Antibody variants against a PPPDE domain-containing protein from Orbiliaceae

This site on a PPPDE domain-containing protein from Orbiliaceae posed a problem of mixed chemistry. Hydrophobic side chains lay among acidic and basic ones, so an antibody had to cover greasy surface without stranding a charge away from water or a partner.

Target sequence: MTSSISLIIYNGGLFKDHWSLFIPTIGEDIGYRLHATGDLRTGFEFELIERYDLENTNRRHTKQFLSEITDVDRVIQVARQTPTPGPSLRSTSYDGPKVRLYQQRNCQDWVIDVLEALESEELVQAGTRSQVKTQS

Starting antibody Fv: VH: QVQLVQSGAEVKKPGASVKVSCKASGYTYNDNSFNWMRQAPGQGLEWMGWINSDEGKAKYADKFQGRVTFTLDTSISTAYMELSRLRSDDTAVYYCARPGGLYIPLGYWGQGTLVTVSS VL: DVVMTQSPLSLPVTLGQPASISCRSSQSLVNNLGFNMLHWYLQKPGQSPQLLIYKASDRFSGVPDRFSGSGSGTDFTLKISRVEAEDVGVYYCMQGNFIPDTFGQGTKLEIK

Predicted structure:
């Protein structure tokens, strides 16, 4: 049995685009959405939405095919196990070390980490991680 | 232990609106979705739709499009269903449900909320 | 909308005997991943529905092993190997492969 995993890119406007991974389950437009949700101030958390409808959102987005997959359960498990970025944007009450702009990690970096992990376990086609580059 | 607790029974007149709440606790699966169903007295179950994102739109069964609104507050794990322009045939028990895990869209159900619409 | 047809609609059963309920869908319930998106619920008297079987054959947590599901595509069966008094209620099949989700009419299981 074979399915697919795609990158969904949501237009960020004045901010970096938001990325999520998508695995269709009902037609082409309803399926699993996997992403790190949050922001640089609060940090990010993993979220899975099982029946996400790509056509039922107000946000502009594009869909980029990444790979065929066969072991959807393991793909989701790898995503869940992949650490999400913690807080990195300094608040007035923050007393720890500053994180430089190029060191600040977001939802795009989480996607790259997931794709690296999936490729290392041969859960996606070789070269899948290299298809995408984060915004700087 | 997963629990979905719904707001209490309502008695309404035709033409009014009703808003039912559903609060989840003990839920550890990473899907913020809530589904809504109803069951008229002595009848079967009918799916009304779902909501799964604070940022996106709810998905409604065609029959309810234009009369029902779902909202979701993920910060308190609570979903709301508001049905407007009530008719006597909207008398039913309304249920919320959440995924029970991967591949299980309606795994955990609330206790139900009876809405009675009468003159 | 996908039509879900259950048979029988009324099922009187002697305690300790097997029971079988059929569910047929008007379209194949195999999703993009190859899974049969057919689920079985029991609504005991005065209670909300509770999940028994998902993906046609997988038992949900806490469901006794006397319940089993089988079938694929459009034809599905729920079996109870030995009916107990606590099994009384209305059984529903539900499909999750097409929007809107749809339920069968229900099968009322009673002890005779």
């Amino acid at each position: 049995m074979t399915s697919s995993i795609s990158l969904i890119i949501y237009n960020g406007g004045l901010f970096k685009d938001h990325w999520s991974l998508f695995i269709p389950t009902i037609g082409e437009d309803i399926g699993y959405r996997l992403h790190a949700t949050g922001d640089l101030r609060t940090g990010f958390e993993f979220e899975l939405i099982e029946r996400y409808d790509l056509e039922n959102t107000n946000r502009r987005h594009t869909k980029q095919f990444l790979s065929e997959i066969t072991d959807v359960d393991r793909v989701i498990q790898v995503a869940r196990q992949t650490p999400t970025p913690g807080p990195s944007l300094r608040s007035t009450s923050y007393d720890g070390p500053k994180v430089r702009l190029y060191q600040q990690r977001n939802c795009q970096d989480w996607v790259i980490d997931v794709l690296e992990a999936l490729e290392s376990e041969e859960l996606v086609q070789a070269g899948t991680r290299s298809q995408v580059k984060t915004q700087s | 232990q997963v629990q979905l607790v719904q707001s209490g029974a309502e008695v309404k007149k035709p033409g009014a609106s009703v808003k039912v709440s559903c609060k989840a606790s003990g839920y550890t699966y990473n899907d913020n979705s809530f589904n809504w169903m109803r069951q008229a007295p002595g009848q079967g179950l009918e799916w009304m739709g779902w909501i799964n994102s604070d940022e996106g739109k709810a998905k409604y069964a065609d029959k309810f499009q234009g009369r029902v609104t779902f909202t979701l507050d993920t910060s308190i794990s609570t979903a709301y269903m508001e049905l407007s322009r009530l008719r006597s045939d909207d008398t039913a028990v309304y249920y919320c449900a959440r995924p029970g895990g991967l591949y299980i869209p309606l795994g955990y159900w609330g206790q139900g909320t009876l809405v009675t619409v009468s003159s | 909308d996908v039509v879900m047809t259950q048979s029988p609609l009324s099922l009187p059963v002697t305690l300790g005997q097997p029971a079988s309920i059929s569910c047929r869908s008007s379209q194949s319930l195999v999703n993009n991943l190859g899974f049969n998106m057919l689920h079985w619920y029991l609504q005991k008297p005065g209670q909300s529905p509770q999940l028994l079987i998902y993906k046609a054959s997988d038992r949900f947590s806490g469901v006794p092993d006397r319940f089993s599901g089988s079938g694929s595509g459009t034809d599905f069966t729920l079996k109870i190997s030995r009916v107990e008094a606590e099994d009384v209620g209305v059984y529903y099949c539900m499909q999750g492969n097409f929007i809107p989700d749809t339920f069968g009419q229900g099968t009322k299981l009673e002890i005779k």

The structures and binding outcomes were all estimated by computation, and none was measured. H: and L: mark the antibody's heavy and light chains, and target residues have no prefix. Numbering runs sequentially along each chain, without an antibody scheme. Each design was built on the best one so far, the baseline, and compared with it.

The first design carried H:F34V, at a CDR-H1 position with no persistent target contact. The mutation helped predicted binding and was carried forward. The valine also stayed out of the interface, but H:Y29 now reached L48 and E50, and H:S53 replaced H:N32 in hydrogen bonding to E47, while H:K57 lost backbone bonds to N56. The benefit was presumably indirect, with a smaller side chain letting the loop settle differently.

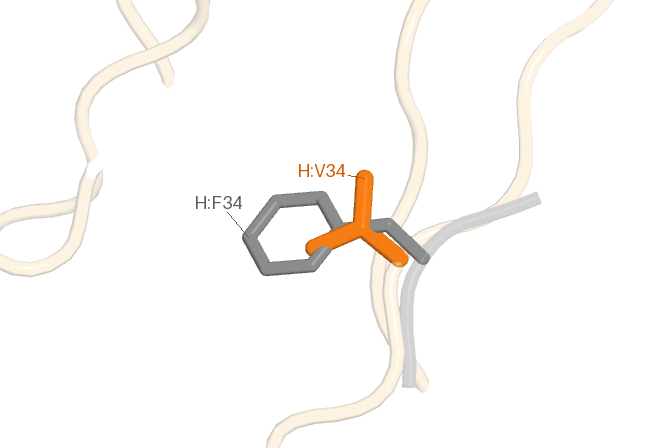
H:F34V, with no target residue near enough to draw; close-ups show the old side chain in gray, the new in orange and target residues in blue. In every panel, a dashed line is a polar contact in that particular model; the description keeps to bonds found in a majority of the models.

L:L33Y replaced a CDR-L1 leucine that lay against T25, Y32 and V72. Relative to the baseline, it lowered predicted affinity. The tyrosine reached S3, I23 and the P24 backbone but left Y32, and neighboring L:N32 traded its main-chain pairing with T25 for a bond to P24. Accommodating the ring may have pushed the loop out of a better position.

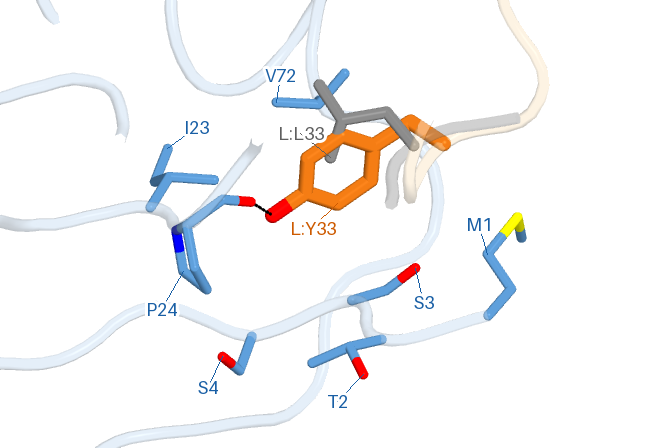
L:L33Y among target residues S3, I23, P24 and V72.

The next design combined H:N52F, H:L102Y and L:F35R. The CDR-H2 asparagine had touched I49, the CDR-H3 leucine I76, and the CDR-L1 phenylalanine nothing consistently. This design was predicted to underperform the baseline by a wide margin. H:F52 added contact with Y52, H:Y102 shifted to F46 and L48, and L:R35 paired with D73, while H:Y29 lost L48 and H:N30 lost R80. The new tyrosine may have competed with CDR-H1 for that patch, though its effect was not isolated.

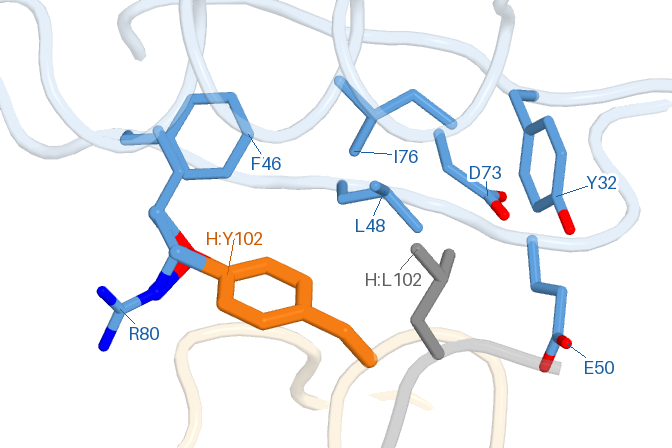
H:L102Y with target residues F46, L48, I76 and R80.

H:N30D came with H:A58T. In CDR-H1, H:N30 had rested on F46, paired backbones with L48 and hydrogen bonded to R80; in CDR-H2, the H:A58 backbone had bonded to N56. The mutant was expected to bind more avidly than the baseline, and both mutations were kept. The aspartate formed a salt bridge with R80 and added packing against L48, while the threonine preserved the N56 bond. Charge pairing with little change in shape seemed the likeliest explanation, but the threonine could also have contributed.

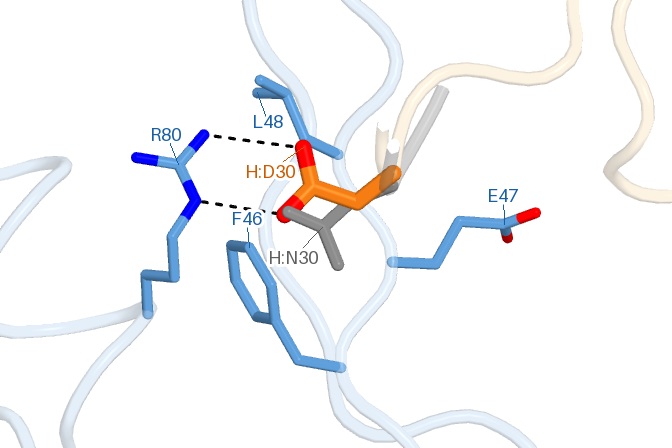
H:N30D beside target residues F46, E47, L48 and R80.

H:D31Q, H:P105W and L:D101Y followed. H:D31 had contacted L48, I49 and the backbone of E50, close to that residue's like charge. H:P105 in CDR-H3 had grazed R51, with which L:D101 in CDR-L3 formed a salt bridge. As a result of these mutations, computed affinity decreased sharply. The glutamine hydrogen bonded to E50, the tryptophan covered Y32, E50 and R51, and the tyrosine bonded to R51. However, R51 lost both its counter-charge and its bond to H:N35. Covering an arginine while removing its partners was plausibly costly.

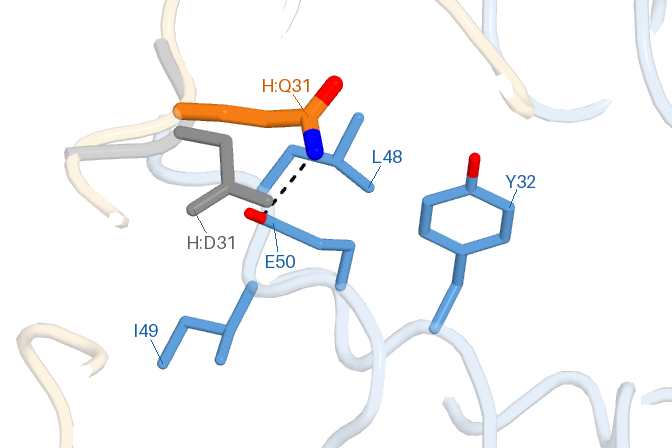
H:D31Q with target residues Y32, L48, I49 and E50.

Another design joined H:K57A, H:Y103G and L:F98K. The CDR-H2 lysine had contacted Y52, D53, N56 and T57. The CDR-H3 tyrosine had leaned on Y32 and hydrogen bonded to D73 and, through its backbone, E50. L:F98 in CDR-L3 had no regular partner. Together the mutations helped predicted binding, and this became the baseline. The alanine only brushed Y52, the glycine kept just the E50 bond, and the new lysine found no stable partner. H:D30 also lost its backbone pairing with L48. The contacts did not explain the improvement.

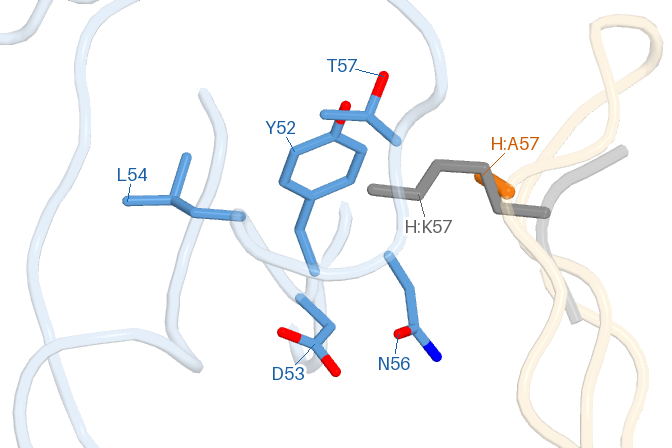
H:K57A near target residues Y52, D53, N56 and T57.

H:D30K reversed the charge that lay against F46 and L48 and paired with R80. Compared with the baseline, it lowered modelled affinity. The lysine kept F46 and recovered the backbone bond to L48, and H:D54 gained a salt bridge to R59, but the R80 bridge was gone. This single mutation supported a preference for acid over base here, probably because of the nearby arginine.

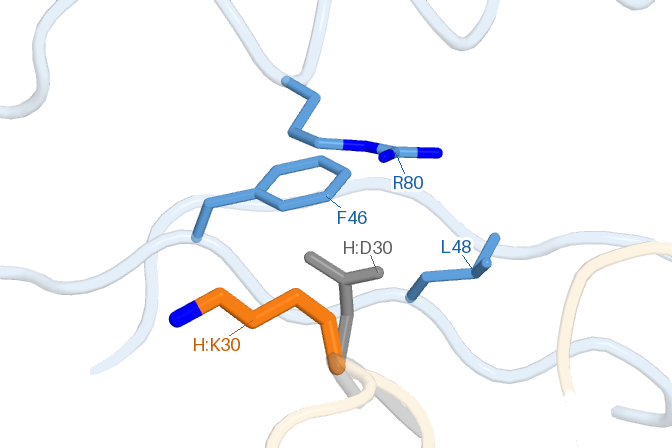
H:D30K facing target residues F46, L48 and R80.

H:N52Y enlarged the asparagine that rested against I49. In the prediction, the antibody underperformed the baseline. The tyrosine retained I49, spread onto R51 and Y52 and hydrogen bonded to the R51 and D53 backbones, while H:L102 lost contact with E50. As with the earlier phenylalanine, a ring here may have disturbed the surrounding fit despite touching more of the target.

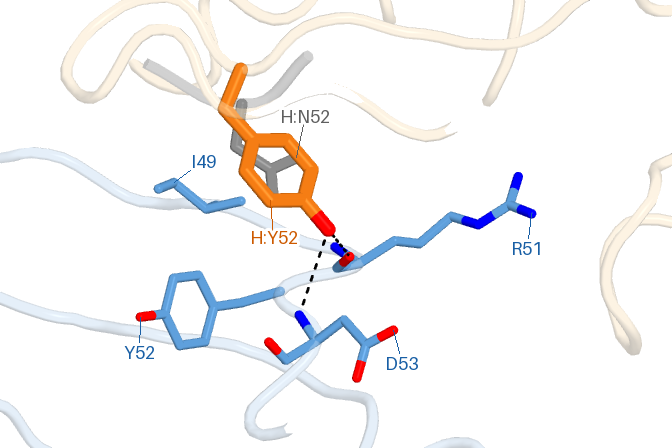
H:N52Y with target residues I49, R51, Y52 and D53.

H:S33G, H:L102D and L:G96P were tried together. H:L102 had nestled against Y32, E50 and I76, whereas H:S33 in CDR-H1 only skimmed I49, and L:G96 in CDR-L3 skimmed I26 and R51. The mutant was expected to bind far less avidly than the baseline. The aspartate gave up the leucine's packing for a salt bridge to R80 and a backbone bond to E50. The proline backbone bonded to R51, the glycine made no lasting contact, and CDR-H1 lost contacts with F46 and E50. Lost packing or altered backbone flexibility could each have been responsible.

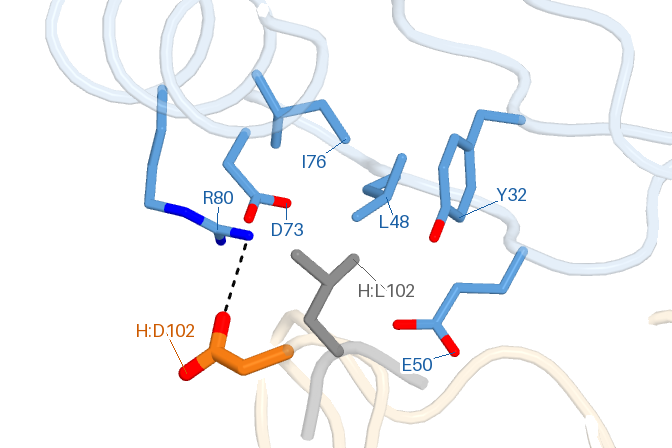
H:L102D among target residues Y32, E50, I76 and R80.

Next came H:D30G, H:E55Q and H:A57K. H:D30 had paired with R80 and the CDR-H2 glutamate with R59, while H:A57 lay at the edge of Y52. With these mutations, predicted affinity decreased. The restored lysine engaged Y52 and N56, but the glycine and glutamine made only glancing contacts, and H:Y29 and H:L102 both left E50. Removing the acidic partners of the arginines probably outweighed anything the lysine offered.

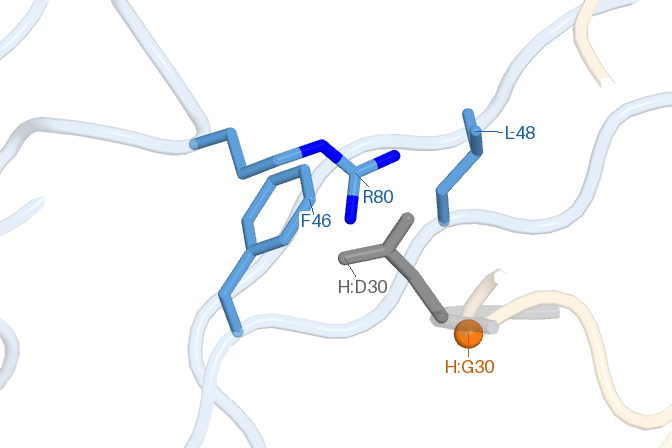
H:D30G near target residues F46, L48 and R80.

H:L102K and L:G96M changed the leucine against Y32, E50 and I76 and the glycine just within reach of I26 and R51. The pair neither helped nor hurt predicted binding appreciably, and the baseline stayed. The lysine scarcely met E50 and D73, while the methionine lay against R51, which lost its bond to H:N35. Either the leucine's packing was dispensable or the methionine made up for it.

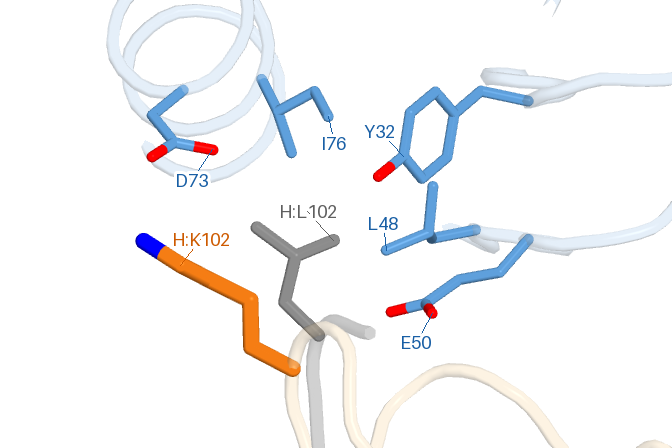
H:L102K with target residues Y32, E50, D73 and I76.

H:Y29H was combined with L:L33I and L:G96D. The CDR-H1 tyrosine had lain against E50 and hydrogen bonded to it, the leucine had touched T25, Y32 and V72, and the glycine had grazed I26 and R51. Against the baseline, the combination lowered computed affinity. Both light-chain positions kept their contacts, but the histidine disengaged and H:D31 lost L48. That pointed tentatively to CDR-H1, and the new aspartate made no compensating salt bridge with R51.

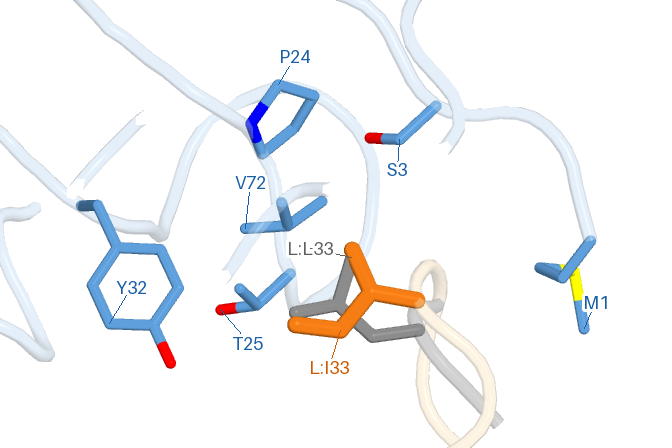
L:L33I beside target residues P24, T25, Y32 and V72.

H:Y29R, H:E55Q and H:G101R altered the tyrosine bonded to E50, the glutamate paired with R59 and a CDR-H3 glycine that brushed E50. The design was predicted to fall short of the baseline. Neither arginine formed a salt bridge: H:R29 merely grazed F46, and H:R101 grazed E50. The glutamine touched R59 without pairing charges. Established polar contacts had apparently been exchanged for positive charges that found no partner.

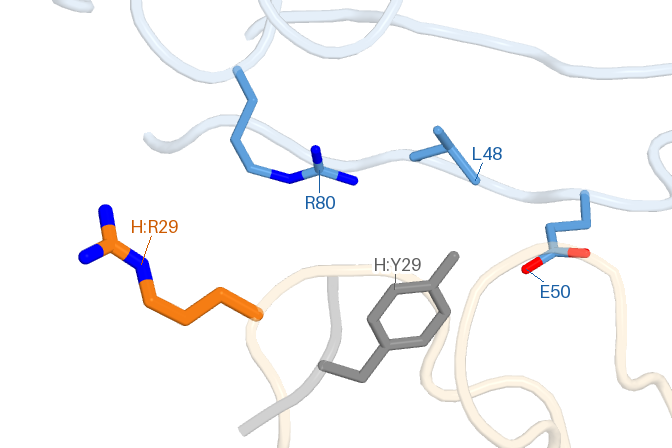
H:Y29R with target residues L48, E50 and R80.

H:K59R exchanged one base for another at the CDR-H2 salt bridge to D53. The mutant was expected to bind about as well as the baseline, and it was not carried forward. Arginine made the same bridge, suggesting that either positive group could serve.

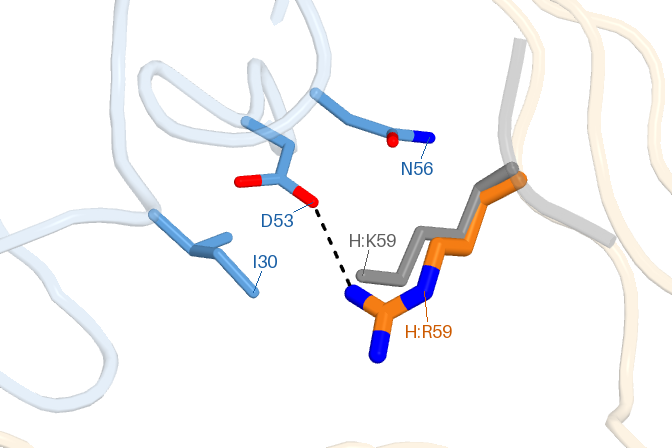
H:K59R near target residues I30, D53 and N56.

H:D30L came with H:G103A and L:I99L. The aspartate had contacted F46, L48 and R80, the glycine backbone had bonded to E50, and the CDR-L3 isoleucine had lightly touched I30 and R51. As a result of the mutations, modelled affinity decreased. H:L30 lay against the same residues but could not form the salt bridge, the alanine kept the E50 bond, and L:L99 settled on I30. Hydrophobic contact seemed a poor substitute for charge beside R80, although the other mutations may have shared the cost.

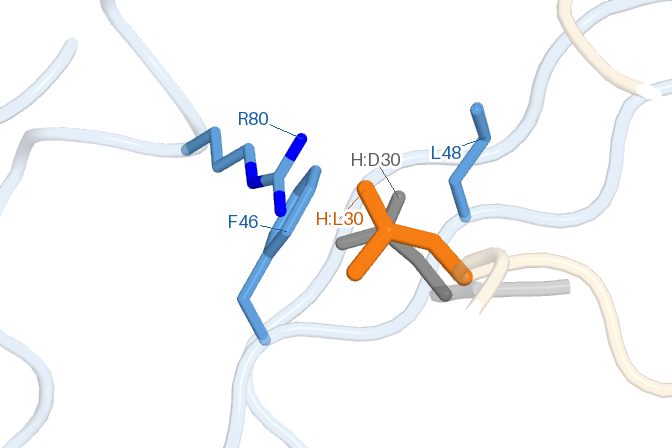
H:D30L against target residues F46, L48 and R80.

H:D31E and H:N52Y lengthened the acid that contacted L48, I49 and the E50 backbone, and enlarged the asparagine on I49. The pair hurt predicted binding. The glutamate kept the aspartate's contacts, still near the like charge of E50, and the tyrosine again reached Y52 and the R51 and D53 backbones. H:Y29 lost E50 and H:D30 lost L48. Since H:N52Y was unfavorable alone, this said little about the glutamate.

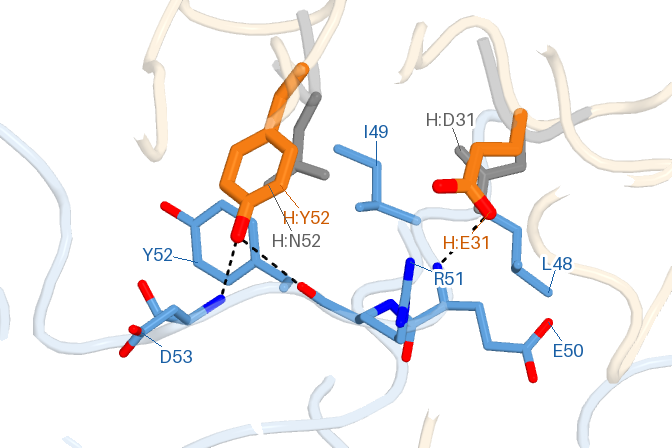
H:D31E and H:N52Y along target residues L48 to D53.

The best design overall was the sixth, carrying H:N30D, H:F34V, H:K57A, H:A58T, H:Y103G and L:F98K. Its predicted binding ranked far above that of the start, and its interface was modelled with confidence.

Its sequence: VH: QVQLVQSGAEVKKPGASVKVSCKASGYTYDDNSVNWMRQAPGQGLEWMGWINSDEGATKYADKFQGRVTFTLDTSISTAYMELSRLRSDDTAVYYCARPGGLGIPLGYWGQGTLVTVSS VL: DVVMTQSPLSLPVTLGQPASISCRSSQSLVNNLGFNMLHWYLQKPGQSPQLLIYKASDRFSGVPDRFSGSGSGTDFTLKISRVEAEDVGVYYCMQGNKIPDTFGQGTKLEIK

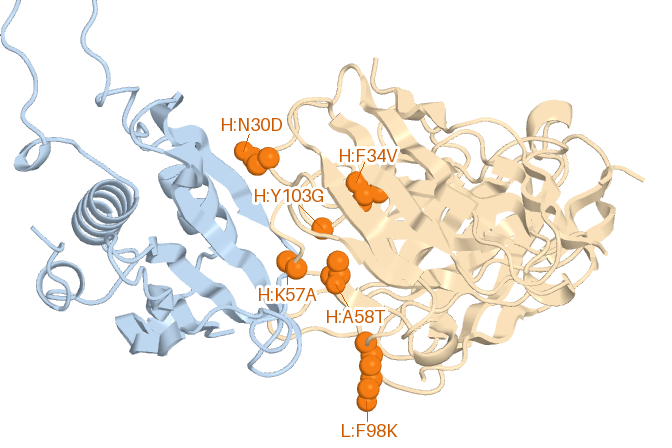
The final complex, with the target pale blue, the antibody pale orange and side chains that differ from the start as orange spheres.

The predictions favored an antibody that followed the target from F46 to R59 and met its charges with well-placed partners. The clearest case was aspartate at H:30, facing R80. The best model also paired H:E55 with R59, L:D101 and H:N35 with R51, and H:K59 with D53, where arginine did about as well. Around these, H:Y29, H:D31 and the H:G103 backbone held E50, while H:W50 lay against R51 and L:N32 bonded to the T25 backbone. Leucines at L:33 and H:102 covered the surface around Y32, V72 and I76, though H:L102 was replaceable in one combination. Away from the interface, valine was preferred to phenylalanine at H:34. Small residues at H:57 and H:103 were favored as a set with L:F98K.

The predictions disfavored aromatic rings at H:52, tyrosine at L:33 and lysine at H:30. Designs that replaced H:Y29 or removed the acids facing R51 or R59 also fared worse, always alongside other mutations. Extra contacts alone were a poor guide, since larger side chains often touched more of the target while predicted binding fell.